Client: The target is the bacterial Activator of Hsp90 ATPase homologue 1/2-like C-terminal domain-containing protein.

Target sequence: MCYKLNPFSLMPTEITINAIITSDRKKVWEYYTNSSHITSWNFADPSWHCPAAKVDLVAGGKYFARMEAKDGSFGFDFEAIFDEVKDFQSLSYTMPDGRKVKVQFLDKSPNTEVIVVFDAESENPVEMQRDGWQSILNNFKHYVESN

Starting minibinder: QPLSDEQLFFRLQAGGVELAKLKERGEDVEEVMEEIVDRLMEDSGSEDPEFRDAMLRIFRRRFA

Computed backbone of the complex, before any changes:
């Protein structure tokens, strides 16, 4: 009864993005996880903004960020639950639909490499998702390096 | 309808990234902007003309 089942459709597609940030790991971690910083970088370009964020940075804690068009005409709530938090090293969280995100902060003194691996959702093309998430990570890099 | 608000947001954000790359190369983004928005709307299954016009307004403000 299984018509046209692609074995790859039964496994989550993981997308990997990264950035090398000219800052120490402690600052990069703080700016990535502190809600007062998240609202400054959690968008891909100036057409969008992140007007609110709240982070309970512990396993089982909630990650929340409001993402909107700059004029407020459209947006959504980004929500997740942290699975693991290893201070300054890594964190992971699960979104409501079961997609997982894992973030590593690698010491590349004097720099930090941030590696994000996330499960792709099924409707948007993989390269579109990669480009969107990478653009946000690049905006984070610029924010850290300028502040 | 079949896309969540998250999926639609990221699709439109990706359209903005594409337009930014075109503008950076010196291309006339006004000529292609409606095609990109229409493609994004078709792929999303959305037929809401007010939503389409809102997206065009967002992109025109960004790239004008």
């Amino acid at each position: 009864m299984c018509y046209k089942l692609n074995p790859f459709s039964l496994m989550p597609t993981e997308i990997t993005i990264n950035a090398i940030i000219t800052s120490d790991r402690k600052k990069v971690w703080e700016y990535y996880t502190n809600s007062s910083h998240i609202t400054s970088w959690n968008f891909a370009d100036p057409s969008w903004h992140c007007p609110a964020a709240k982070v309970d940075l512990v396993a089982g804690g909630k990650y929340f960020a409001r993402m909107e068009a700059k004029d407020g005409s459209f947006g959504f709530d980004f929500e997740a639950i942290f699975d693991e938090v290893k201070d300054f090293q890594s964190l992971s969280y699960t979104m409501p639909d079961g997609r997982k995100v894992k973030v590593q902060f690698l010491d590349k003194s004097p720099n930090t490499e941030v590696i994000v691996v996330f499960d792709a959702e099924s409707e948007n093309p993989v390269e579109m998702q990669r480009d969107g998430w990478q653009s946000i990570l690049n905006n984070f890099k610029h924010y850290v390096e300028s502040n | 309808q079949p896309l969540s608000d998250e999926q639609l947001f990221f699709r439109l954000q990706a359209g903005g990234v594409e337009l930014a790359k075109l503008k950076e190369r010196g291309e006339d983004v006004e000529e292609v902007m409606e095609e990109i928005v229409d493609r994004l709307m078709e792929d999303s299954g959305s037929e809401d003309p007010e939503f389409r016009d809102a997206m065009l307004r967002i992109f025109r403000r960004r790239f004008a």

Consultant: All structures and effects here come from computation, and none is measured in an experiment.

Client: What does Q13M do? In the binder's first helix, Q13 touches target W48 and hydrogen-bonds to the backbone of A44.

Consultant: It is predicted to stabilize the complex and becomes the best design so far. M13 loses the hydrogen bond but keeps both neighbors and reaches target G132 and I136. A flexible, nonpolar side chain probably suits this greasy spot.

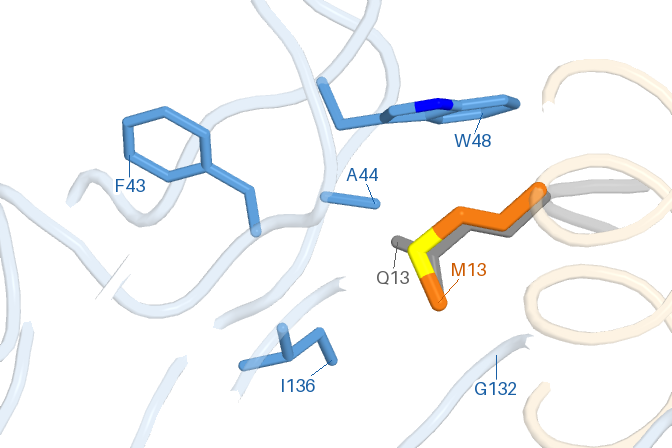
Q13M, with the old side chain gray, the new one orange, and target residues F43, A44, W48, G132 and I136 blue. Only one of the repeated predictions is pictured each time, with dashes for its possible hydrogen bonds; the text goes by what most predictions agree on, which may be fewer bonds.

Client: In the third helix, I58 rests against target W48, A69 and F74. What about I58L?

Consultant: That scores below the best design so far. L58 trades target F74 for S47, and binder R61 loses its salt bridge to target D71. The branching of isoleucine may fit better here.

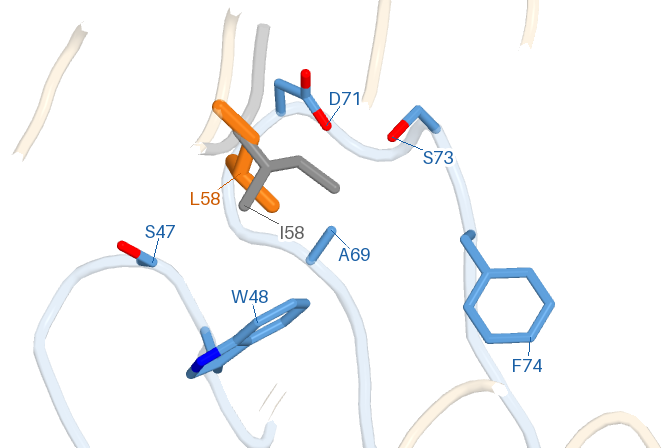
I58L with target S47, W48, A69, D71 and F74.

Client: And R11W, where the arginine hydrogen-bonds to target N124 and lies against M128?

Consultant: It is expected to be a much weaker binder, with no reliable placement on the target. A rigid, bulky ring may be a poor substitute for a polar group beside N124.

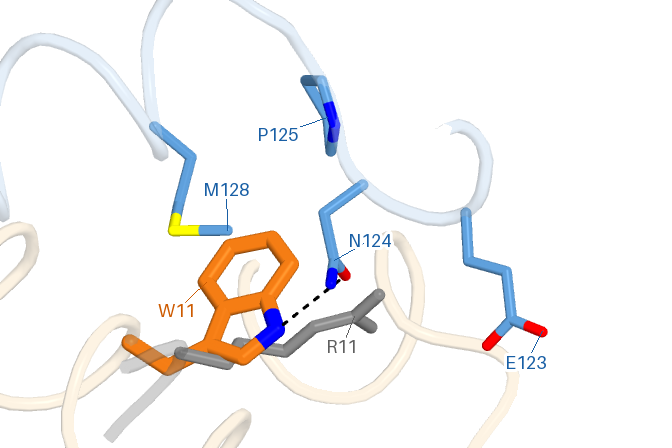
R11W near target E123, N124 and M128.

Client: Suppose E6V, Q7K and R62N come together. E6 forms a salt bridge with target R99, Q7 hydrogen-bonds to E121 and N124, and R62 pairs with D45.

Consultant: The design scores far below the best so far, and its docking is uncertain. Removing both salt bridges could be costly, but the mutations cannot be judged separately here.

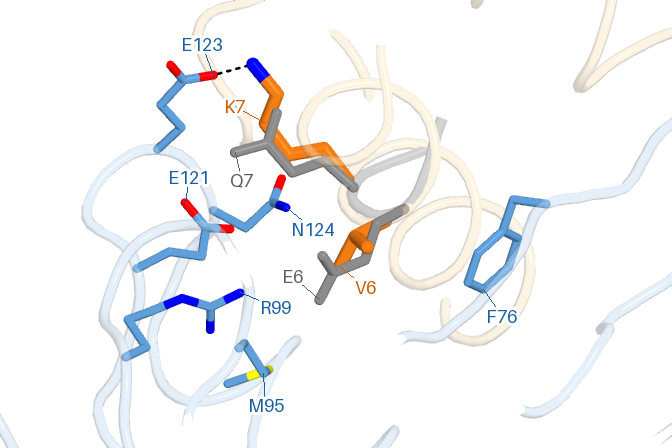
Q7K and E6V near target F76, R99, E121 and N124.

Client: Binder F10 sits among target M67, F76, W133 and I136. How does F10Q fare?

Consultant: It is predicted to diminish binding. Q10 only grazes the target around N124, M128 and W133, leaving M67 and F76 behind. A polar amide probably cannot replace the ring in this hydrophobic patch.

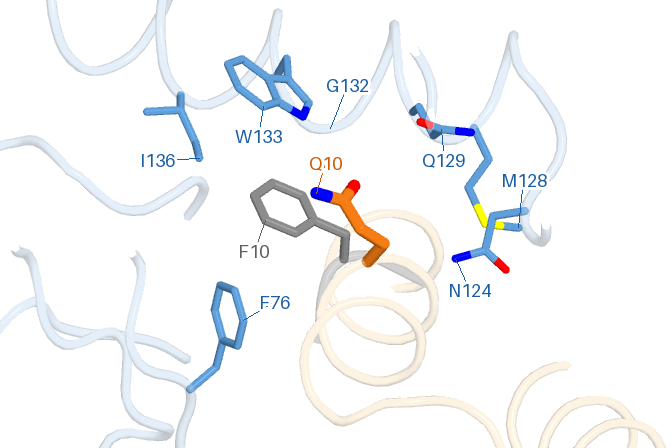
F10Q with target F76, N124, M128, W133 and I136.

Client: Its neighbor F9 touches target W48, M67, E68, F74 and F76. What happens with F9A?

Consultant: The mutation is predicted to destabilize the complex. A9 retains only W48 and F76, and binder M13 loses target G132 and I136. The ring likely fills space that a methyl group leaves empty.

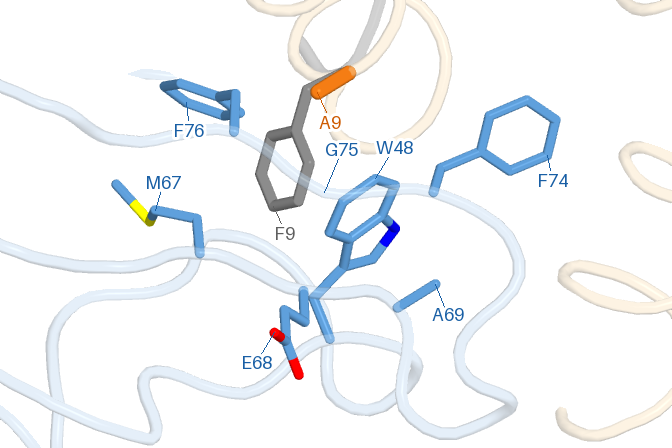
F9A with target W48, M67, E68, F74 and F76.

Client: What about R11N, G16T and E18Q together? R11 contacts target N124 and M128, while G16 and E18 have no lasting partner.

Consultant: This scores above the Q13M design and becomes the best so far, so all three carry forward. N11 keeps the hydrogen bond to target N124, T16 meets D45 and hydrogen-bonds to W48, and Q18 stays unengaged. The new threonine contacts are a plausible reason, though no mutation is isolated.

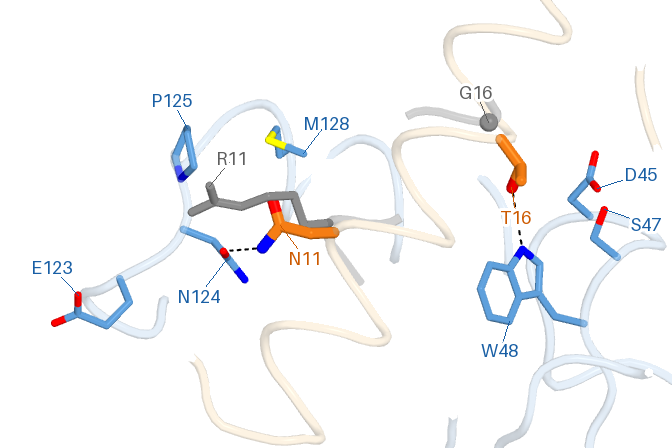
R11N and G16T with target D45, W48, N124 and M128.

Client: How does R62N do alone, given the arginine's salt bridge to target D45?

Consultant: It is predicted to diminish binding sharply. N62 hydrogen-bonds to target S47 instead, and binder T16 also loses D45. A short, neutral amide apparently cannot stand in for the long, positively charged side chain.

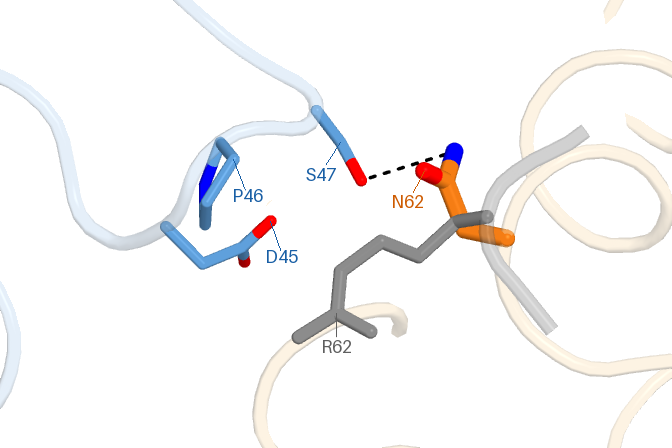
R62N with target D45, P46 and S47.

Client: Consider L8M, N11F and I58Y. L8 touches target F74, N11 hydrogen-bonds to N124, and I58 meets W48 and F74.

Consultant: A much weaker binder is expected, and no dependable pose emerges. Phenylalanine cannot make the hydrogen bond, and tyrosine may crowd W48, but either explanation is a guess in this combination.

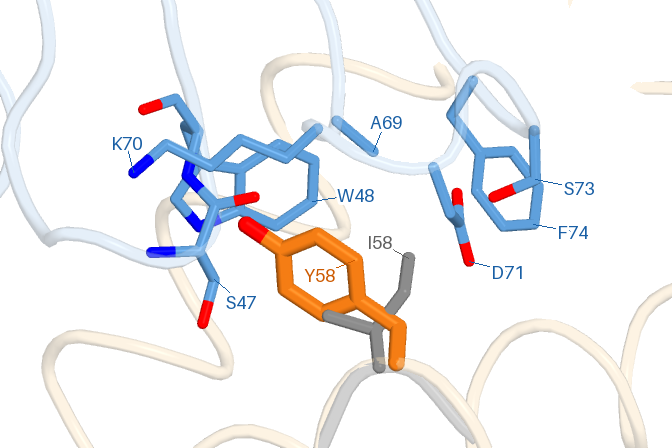
I58Y, laid onto the earlier design's pose, near target W48, A69 and F74.

Client: And A20H, F51V and R61A? F51 leans on target F74, while A20 just brushes D45 and R61 brushes D71.

Consultant: Together they score far below the best design so far, leaving the binding mode unclear. Shrinking F51 might remove support for F74 or loosen the binder's own fold. The modest original contacts do not explain so large a drop.

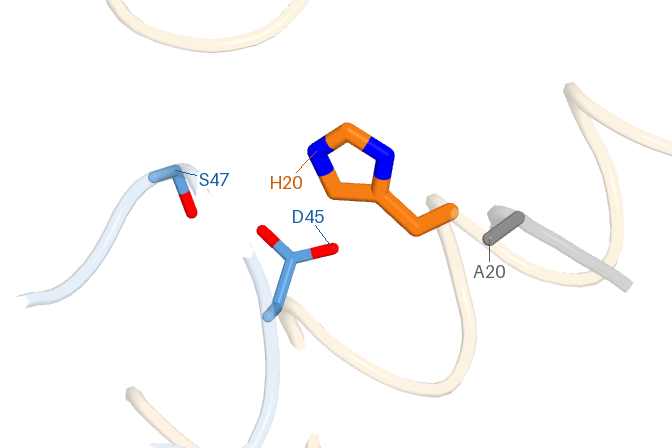
A20H near target D45 and S47.

Client: Binder A54 also touches target F74. What does A54W do?

Consultant: It is predicted to destabilize the complex. W54 keeps F74 and hydrogen-bonds to target S73, but binder L12 and F51 both lose F74. The large ring seems to displace existing contacts as it makes its own.

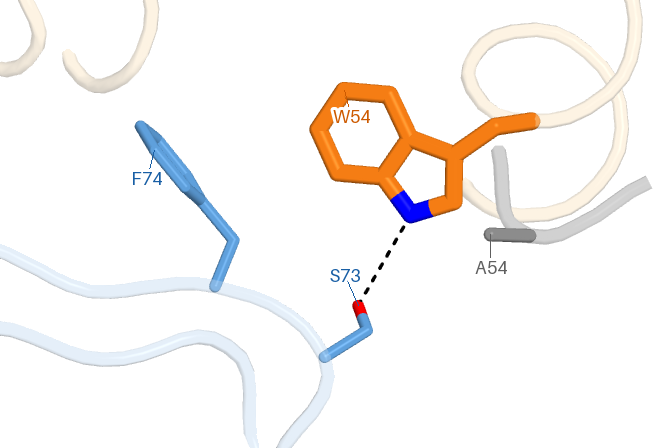
A54W with target S73 and F74.

Client: M13 now nestles against target F43, A44, W48 and I136. What about M13F?

Consultant: This one scores far below the best design so far and cannot be placed with confidence. Since both glutamine and methionine dock here, the site may need a slender, flexible chain.

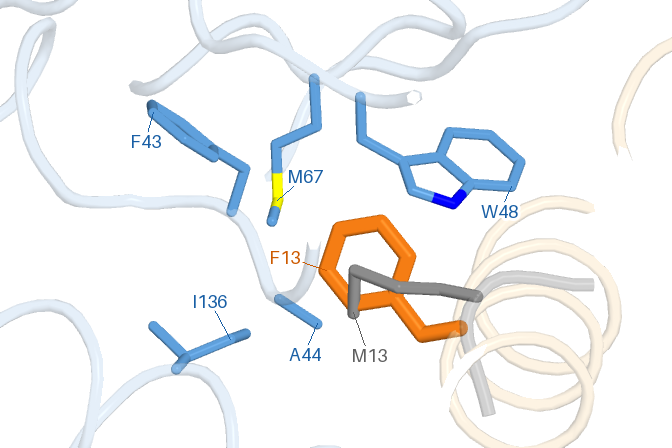
M13F near target F43, A44, W48 and I136.

Client: How about E6W? The glutamate lies on target F76 and pairs with R99.

Consultant: It is expected to be a weaker binder. W6 finds target F78, M95, P96 and D97, but the salt bridge disappears and binder Q7 leaves target E121 and E123 for D97. The new packing probably fails to repay those losses.

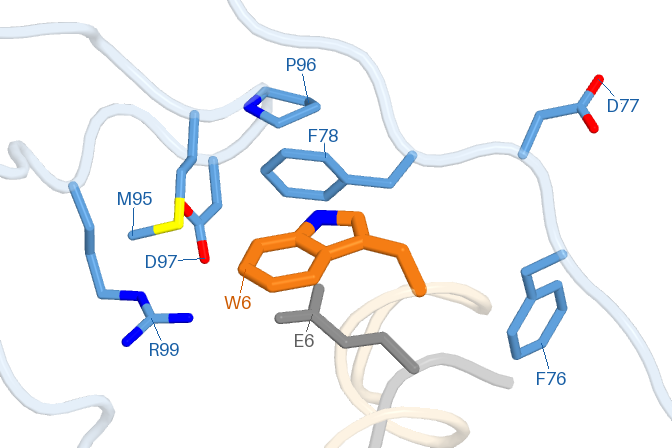
E6W with target F76, F78, M95, D97 and R99.

Client: Take L12H, A14Q and F51I. L12 touches target W48 and F74, A14 touches M128, and F51 touches F74.

Consultant: The set is predicted to diminish binding greatly. H12 and Q14 keep the same neighbors, I51 moves to target S73, and the binder shifts, with F10 losing target M67. Polar groups on nonpolar surfaces may contribute, although their share is unknown.

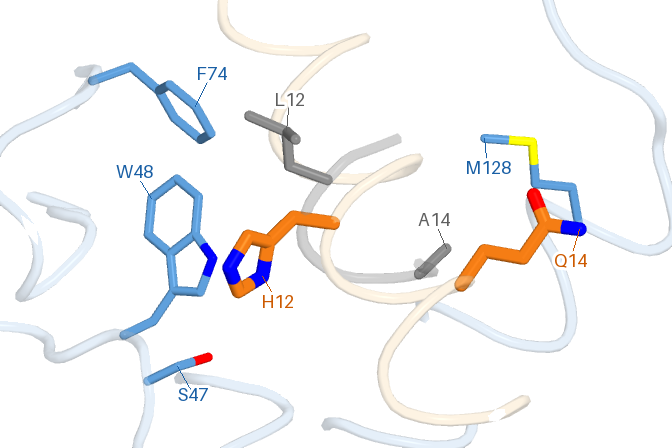
L12H and A14Q with target W48, F74 and M128.

Client: What of L8Q, N11R and R61Y? L8 contacts target F74, N11 contacts N124 and M128, and R61 skims D71.

Consultant: They score far below the best design so far. Q8 and R11 hold the same partners, while Y61 has no steady one. Binder F10 loses target M67, and T16 packs less against W48, hinting at a poorer central fit that cannot be traced to one mutation.

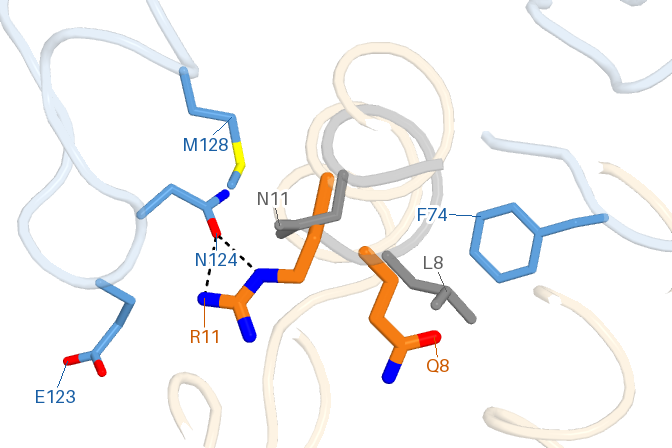
N11R and L8Q with target F74, N124 and M128.

Client: Binder K21 makes only glancing contact with target D131. What does K21R change?

Consultant: It is predicted to destabilize the complex severely. R21 keeps the positive charge but has no persistent target contact. Losing so light a touch does not account for the size of the effect.

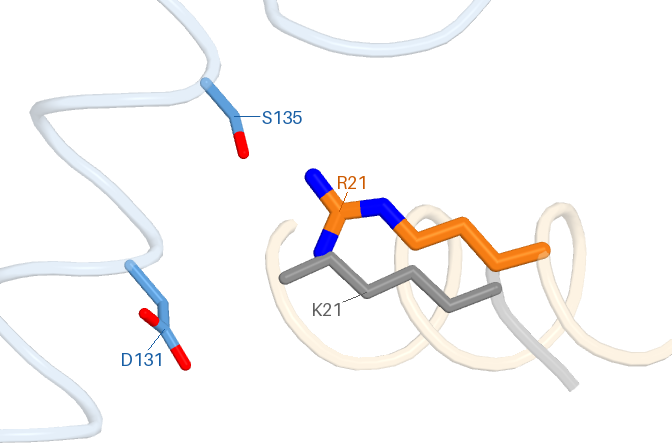
K21R near target D131 and S135.

Client: And F10M, A14I and T16Y? F10 meets target M67 and F76, A14 meets M128, and T16 touches D45 and hydrogen-bonds to W48.

Consultant: The result is expected to be a far weaker binder, with no trustworthy docking. Losing the F10 ring or forcing tyrosine into the threonine's place could each be responsible.

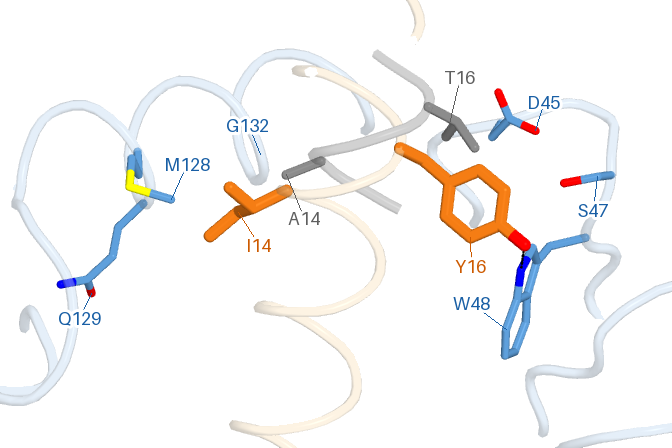
T16Y and A14I near target D45, W48, M128 and G132.

Client: What about Q7T, M13L and R62W? Q7 hydrogen-bonds to target E121, M13 sits by F43, A44, W48 and I136, and R62 pairs with D45.

Consultant: This design scores far below the best so far, and its position is unresolved. Losing the D45 salt bridge is a reasonable suspect, given R62N, but the other mutations may matter too.

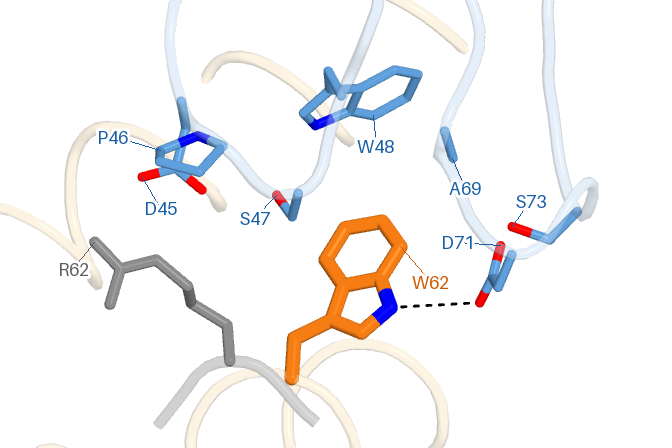
R62W near target D45, S47, W48 and D71.

Client: How does A14F fare, where the alanine touches only target M128?

Consultant: It is predicted to boost binding substantially and becomes the best design so far. F14 keeps M128 and adds target A44, Q129, G132 and W133. The ring probably fills a hollow over G132, which has no side chain. The earlier A14Q and A14I came with other mutations, so they never show that this site must stay small.

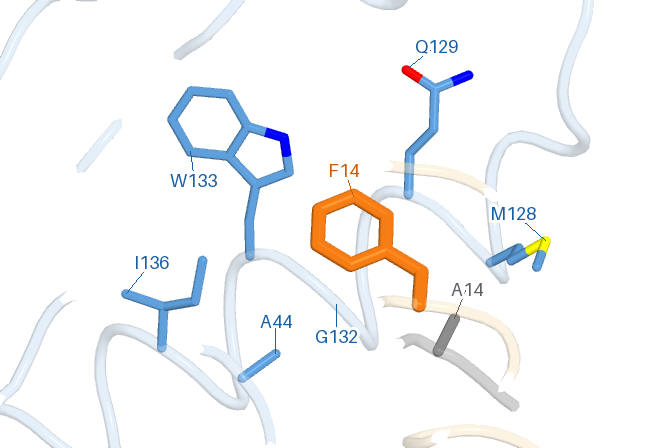
A14F with target A44, M128, Q129, G132 and W133.

Client: Which design is best overall?

Consultant: That one, which scores far above the start and has a confidently predicted interface. It carries R11N, Q13M, A14F, G16T and E18Q.

Final sequence: QPLSDEQLFFNLMFGTVQLAKLKERGEDVEEVMEEIVDRLMEDSGSEDPEFRDAMLRIFRRRFA

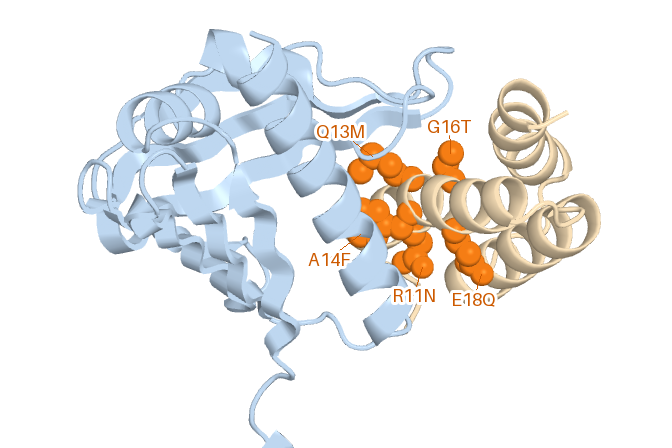
The final complex, with the target pale blue, the binder pale orange and side chains that differ from the start as orange spheres.

Client: So what does this target want from a binder?

Consultant: The predictions favor a hydrophobic center on the binder's first helix: aromatic F9 and F10 against target M67 and F76, flexible M13 beside A44 and W48, and aromatic F14 against M128, G132 and W133. Binder L12 and I58 cover target W48 and F74, with a small residue at 54.

Around that center, they favor charged and polar partners: binder E6 for target R99, R62 for D45, and Q7 for E121. Binder N11 and T16 hydrogen-bond to target N124 and W48, though their benefit is seen only jointly with E18Q. Lysine is preferred to arginine at 21, and it forms a salt bridge with target D131 in the final model.

They disfavor stripping the rings from 9 or 10, giving up the salt bridges, and placing bulky aromatics at 6, 11, 13 or 54. Even conservative swaps such as I58L can lower predicted binding, and added bulk seems to pay only where the target has room for it.